# Reading mutations in a nanobody against a nucleoside phosphorylase domain

The target is a nucleoside phosphorylase domain-containing protein from Acetobacteraceae, possibly represented here by a single domain. The site is largely helical, mixing leucines with lysines and arginines. The binder is a 121-residue nanobody.

Target sequence: MTGHLGLSGLGVVVGLKAEAKLARRLFPAALVGISGATRAGADRAVSGLVAQGATRLLSFGLAAGLDPALHPGDLLVPDAILVDGRHLATDPSLRSLLGPGATGPLLHSDVLVASSAAKADLLARTGCRSLDMESGPVALAAEAAGLPFAVLRAVCDPAERTLPPAACIALQPDGTLQIVNLSRSILRQPSQIAALLALGRDASRAKTALLKSRTGSLDY

Starting nanobody: QVQLVESGGGLVQAGDSLRLSCAASGLTLFIVEMGWFRQAPGREREFVASIITSDDDTYGTDSVKGRFAISRDNAKNTMYLQMNSLKPEDTAVYYCAANLFFTPFDDYVYWGQGTQVTVSS

Numbering is sequential along each chain rather than following an antibody scheme. All structures and binding outcomes here are computed predictions, not measurements. Each variant is compared with the current lead, initially the starting nanobody, and mutations are always in the binder.

## Phe105→Trp

Q: Does Phe105→Trp give the target a stronger partner than the current lead?

A: No, the prediction is an equivalent one. In CDR3, Phe105 rests against target Leu62. Tryptophan keeps that contact, reaches Leu22 and Lys207, and hydrogen-bonds to Lys207 through its backbone. The additions bring no clear advantage, and the lead stays.

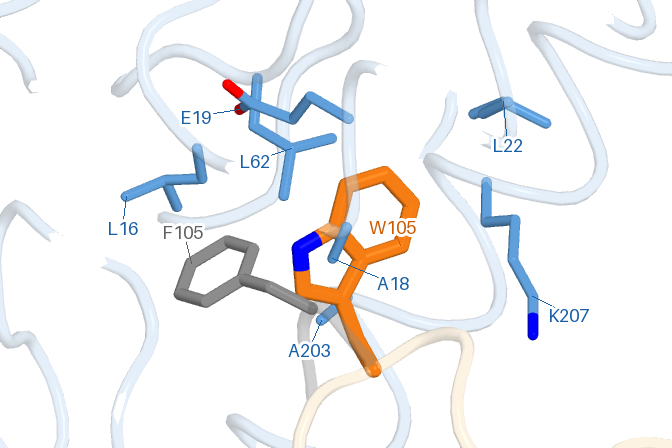
Phe105→Trp near target Leu22, Leu62 and Lys207, with the old side chain gray, the new one orange and target residues blue. In every panel, a dashed line is a polar contact in that particular model; a bond that most other predictions lack is treated as absent in the text.

## Tyr108→Phe

Q: Would Tyr108→Phe strengthen the binder's grip?

A: No, predicted binding stays roughly where it was. Either ring at this CDR3 position only grazes target Lys207, so the hydroxyl seems dispensable. Binder Phe105 picks up target Leu22, but the lead is unchanged.

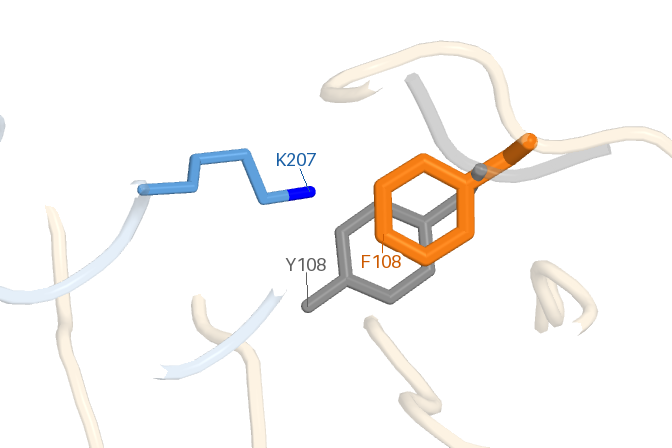
Tyr108→Phe beside target Lys207.

## Asp57→Trp

Q: Does Asp57→Trp help or harm binding?

A: Neither, really, in the prediction. This CDR2 residue trades a salt bridge with target Lys212 for packing against Thr208, Leu211 and Lys212. Binder Thr58 loses its backbone hydrogen bond to Lys212, and binder Phe101 leaves target Leu197. Gains and losses may cancel; Asp57 stays.

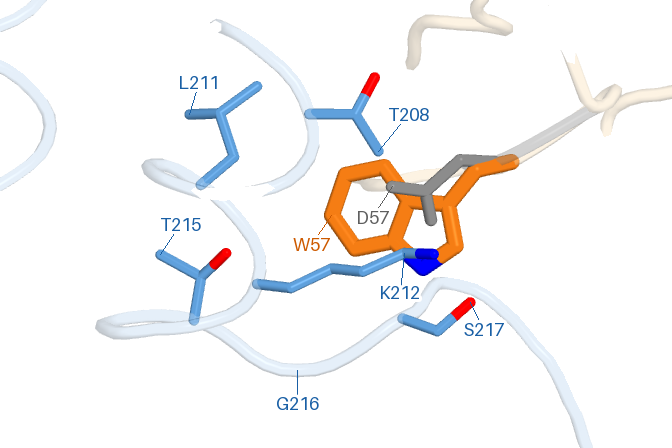
Asp57→Trp near target Thr208, Leu211 and Lys212, with the old binder overlaid on the new pose.

## Ile52→Val

Q: Is binding gained or reduced with Ile52→Val?

A: Neither; predicted binding is about the same. Ile52 in CDR2 lies against target Ser204 and Arg205, while the shorter valine reaches only Ser204. Binder Phe105 adds target Leu22. A smaller nonpolar side chain appears tolerable, but is not adopted.

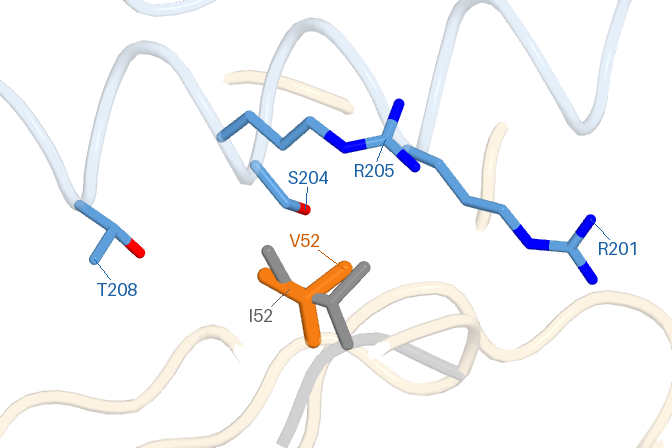
Ile52→Val near target Ser204 and Arg205.

## Tyr59→Phe

Q: Should I expect Tyr59→Phe to leave binding intact, or change it?

A: Expect it to stay intact. Both rings at this CDR2 position meet target Leu211 and Lys212, with phenylalanine exchanging Thr208 for Thr215. The ring probably matters more than the hydroxyl. The lead keeps tyrosine.

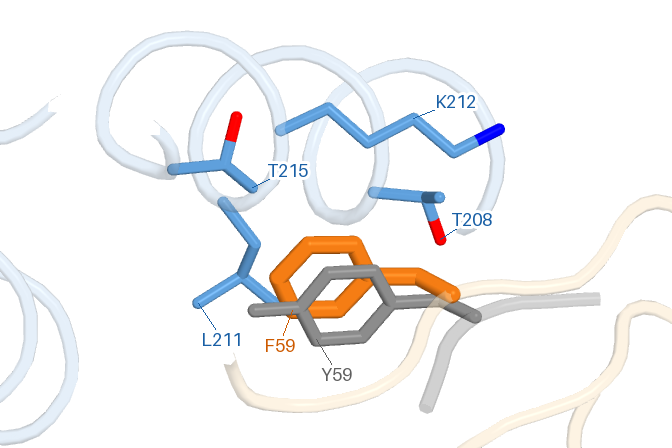
Tyr59→Phe among target Thr208, Leu211, Lys212 and Thr215.

## Asp107→Phe

Q: Does Asp107→Phe make a stronger partner for the target?

A: No, a comparable one is predicted. Asp107 in CDR3 touches target Lys21, whereas phenylalanine lies against Leu22, Arg25 and Lys207. New packing may merely compensate for removing a negative charge from positive surroundings. Asp107 remains.

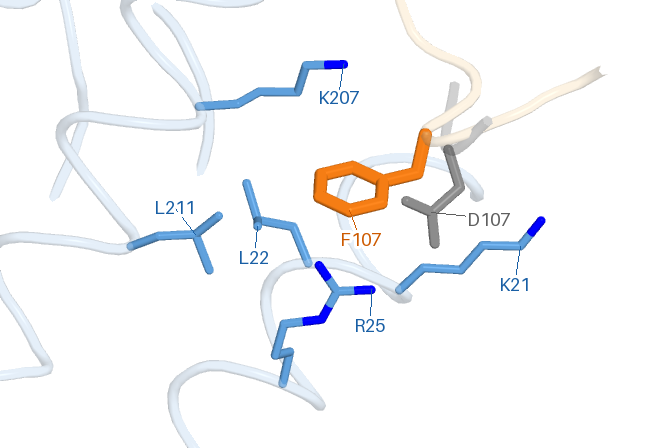
Asp107→Phe near target Lys21, Leu22, Arg25 and Lys207.

## Phe105→Arg

Q: Would Phe105→Arg tighten the grip on the target?

A: No, it weakens the predicted grip. Phenylalanine sits against target Leu62, while the arginine variant cannot be placed reliably, so its contacts are unknown. A charge plausibly suits this nonpolar spot less well than either aromatic ring. The mutation is dropped.

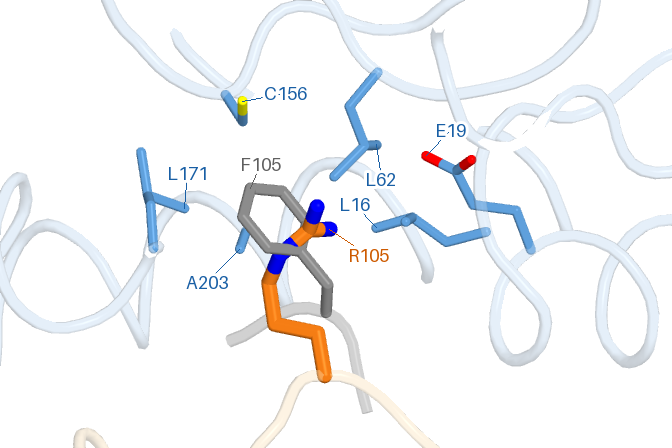
Phe105→Arg with target Leu62, Cys156, Leu171 and Ala203.

## Ile52→Lys

Q: Does Ile52→Lys help binding or harm it?

A: It harms predicted binding severely. Isoleucine contacts target Ser204 and Arg205, but with lysine no trustworthy arrangement emerges. Since valine is tolerated, the likely problem is a long, positive side chain near Arg201 and Arg205. Ile52 stays.

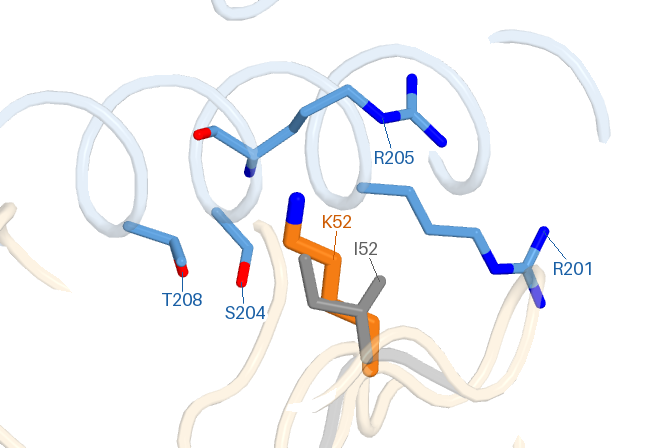
Ile52→Lys near target Arg201, Ser204, Arg205 and Thr208.

## Phe102→Tyr

Q: Is binding gained or reduced with Phe102→Tyr?

A: Gained, by the prediction. Phe102 in CDR3 rests on target Leu182; tyrosine holds that contact and extends to Leu177. Binder Phe105 also meets target Leu22, though that happens in neutral variants too. The hydroxyl shows no hydrogen bond, so wider coverage of the leucines is the likelier reason. This variant becomes the current lead.

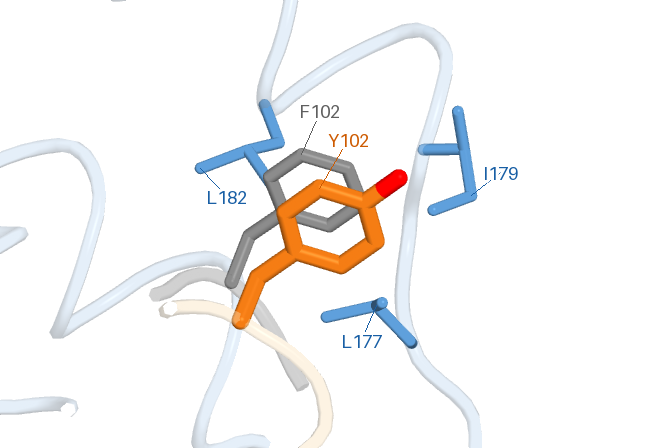
Phe102→Tyr beside target Leu177, Ile179 and Leu182.

## Pro104→Val

Q: Should I expect Pro104→Val to preserve binding or change it?

A: Expect a change for the better. Pro104 in CDR3 touches target Ala203. Valine adds Ser204 and a hydrogen bond from its own backbone to Lys207, perhaps because removing the proline ring lets the loop settle differently.

The binder also shifts. Its Val32 gains target Leu197, its Ile52 gains Arg201, and its Asp57 switches salt bridges from Lys212 to Arg205. Binder Phe47 leaves target Arg25, and binder Ser54 loses a hydrogen bond to Arg205. The benefit may therefore extend beyond the local contacts. Val104 joins Tyr102 in the lead.

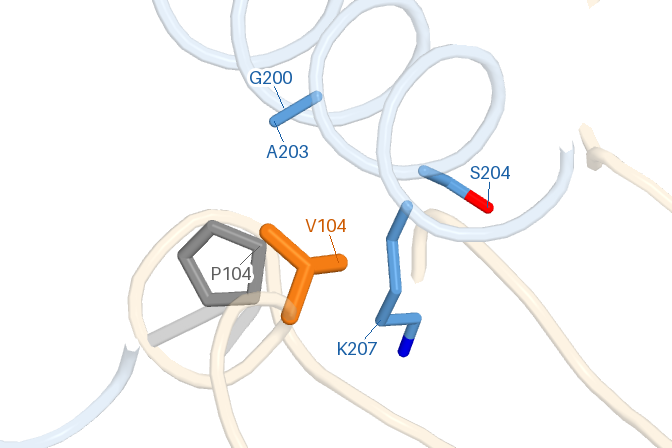
Pro104→Val near target Gly200, Ala203, Ser204 and Lys207.

## Phe101→Arg

Q: Does Phe101→Arg offer the target a stronger partner than the current lead?

A: No, a much weaker one is predicted. Phe101 in CDR3 nestles among target Leu182, Leu196 and Leu197. The arginine variant has no dependable modelled position, probably because leucines offer nothing to offset a buried charge. Phe101 is retained.

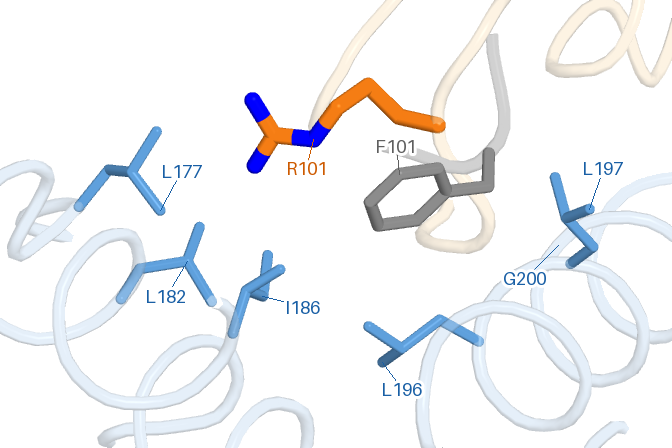
Phe101→Arg near target Leu182, Leu196 and Leu197.

## Val32→Ile

Q: Would Val32→Ile strengthen the binder's hold?

A: No, the modelled hold weakens. Val32 in CDR1 contacts target Leu197, Gly200 and Arg201; isoleucine loses Leu197 despite being larger. The binder moves, separating its Glu33 from packing with target Ser204 and its Ile52 from Arg201. Binder Asp57 returns from Arg205 to Lys212, while Phe47 and Tyr59 gain target Arg25 and Leu211, respectively. The extra carbon may crowd a close fit against the helix. Valine stays.

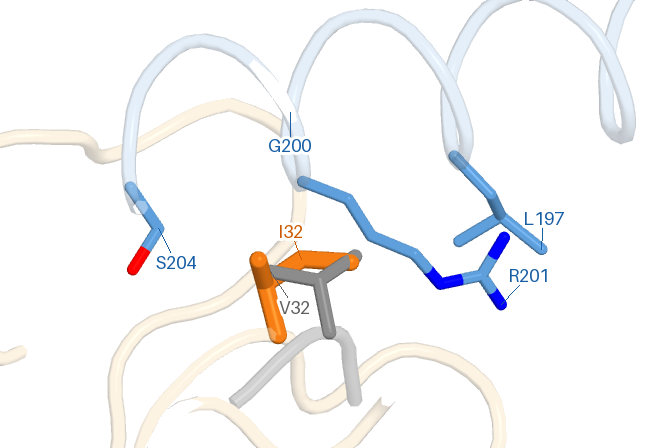
Val32→Ile near target Leu197, Gly200 and Arg201.

## Val104→Tyr

Q: Does Val104→Tyr help or harm binding?

A: It does great harm to predicted binding. Tyrosine reaches target Leu171 but gives up valine's packing on Ala203 and Ser204 and its backbone hydrogen bond to Lys207. As the binder shifts, its Asp57 exchanges target Arg205 for Lys212, and its Ser54 and Thr58 gain hydrogen bonds to Arg205 and Lys212, respectively. The ring seems too bulky for a place that accepts proline and prefers valine. The lead stands.

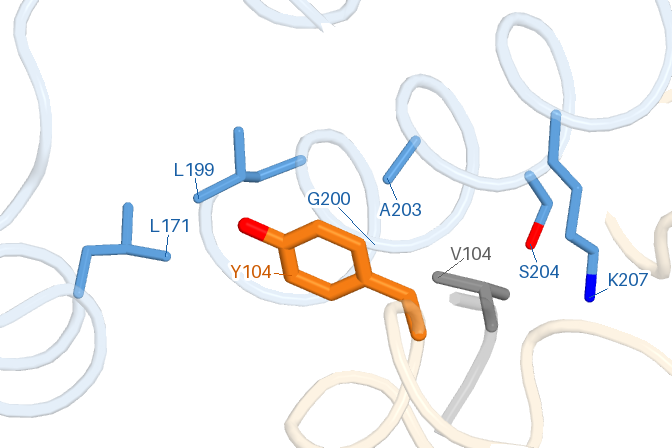
Val104→Tyr among target Leu171, Ala203, Ser204 and Lys207.

## Phe105→Trp alongside Tyr102 and Val104

Q: Is binding gained or reduced with Phe105→Trp in the current lead?

A: Predicted binding is gained. Phe105 now touches target Ala18, Leu62 and Ala203. Tryptophan releases Ala18, keeps the others and adds Cys156, Leu171 and Leu199, apparently filling a nonpolar pocket. With the accompanying shift, binder Ser54 hydrogen-bonds to target Arg205, Thr58 meets target Tyr220, Asp57 switches from Arg205 to Lys212, and Val32 loses target Leu197.

The same mutation is neutral in the starting nanobody, where it makes different contacts. The intervening CDR3 mutations may position the ring better, although their separate roles are untested. Trp105 enters the lead.

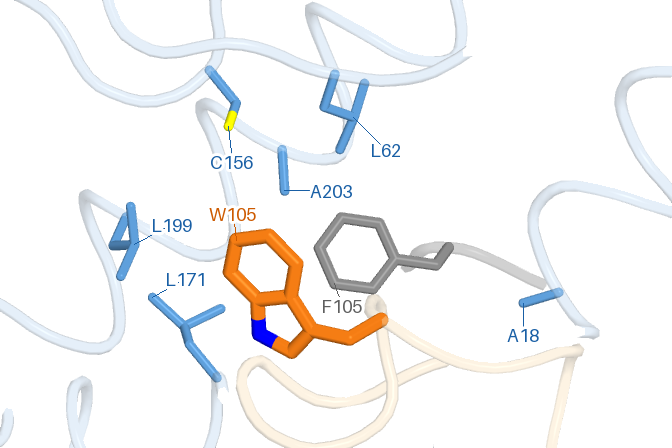
Phe105→Trp among target Leu62, Cys156, Leu171, Leu199 and Ala203.

## Phe30→Trp

Q: Should I expect Phe30→Trp to leave binding as it is, or change it?

A: Expect a change for the worse. Phe30 in CDR1 rests on target Ile193, and tryptophan adds Leu197, as does binder Val32. Farther away, binder Asp57 swaps target Lys212 for Arg205, and binder Tyr59 trades Leu211 and Ser217 for Thr208. The local contacts do not explain the decline; the CDR2 changes may contribute. Phe30 stays.

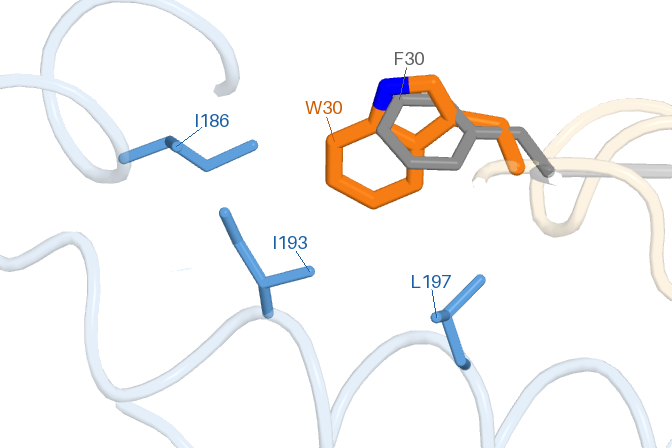
Phe30→Trp near target Ile186, Ile193 and Leu197.

## The resulting nanobody

The best design carries Phe102→Tyr, Pro104→Val and Phe105→Trp. It is predicted to bind far better than the starting nanobody, with a confidently modelled interface.

Final sequence: QVQLVESGGGLVQAGDSLRLSCAASGLTLFIVEMGWFRQAPGREREFVASIITSDDDTYGTDSVKGRFAISRDNAKNTMYLQMNSLKPEDTAVYYCAANLFYTVWDDYVYWGQGTQVTVSS

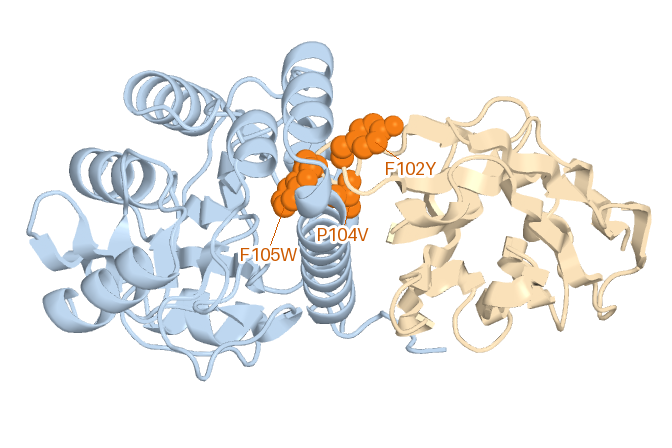
The whole final complex, with the target pale blue, the binder pale orange and side chains that differ from the start as orange spheres.

## What this target wants from a binder

The predictions favor a largely nonpolar CDR3: phenylalanine at 101 against target Leu196 and Leu197, tyrosine at 102 over Leu177 and Leu182, and compact valine at 104 against the helix around Ala203. With those in place, they favor tryptophan at 105, in the pocket lined by Leu62, Cys156, Leu171 and Leu199.

Beside this core, they favor valine at 32, phenylalanine at 30 and a modest nonpolar side chain at 52. Binder Glu33 and Asp55 form modelled salt bridges with target Lys207 and Arg205, though neither is tested by mutation. Positions 57, 59, 107 and 108 tolerate the replacements tried without clear benefit.

The predictions argue against positive charge at 52, 101 or 105, and against extra bulk at 30, 32 or beyond valine at 104. Added contacts alone do not ensure better predicted binding, and a mutation that is neutral in one loop can be worth revisiting once its neighbors change.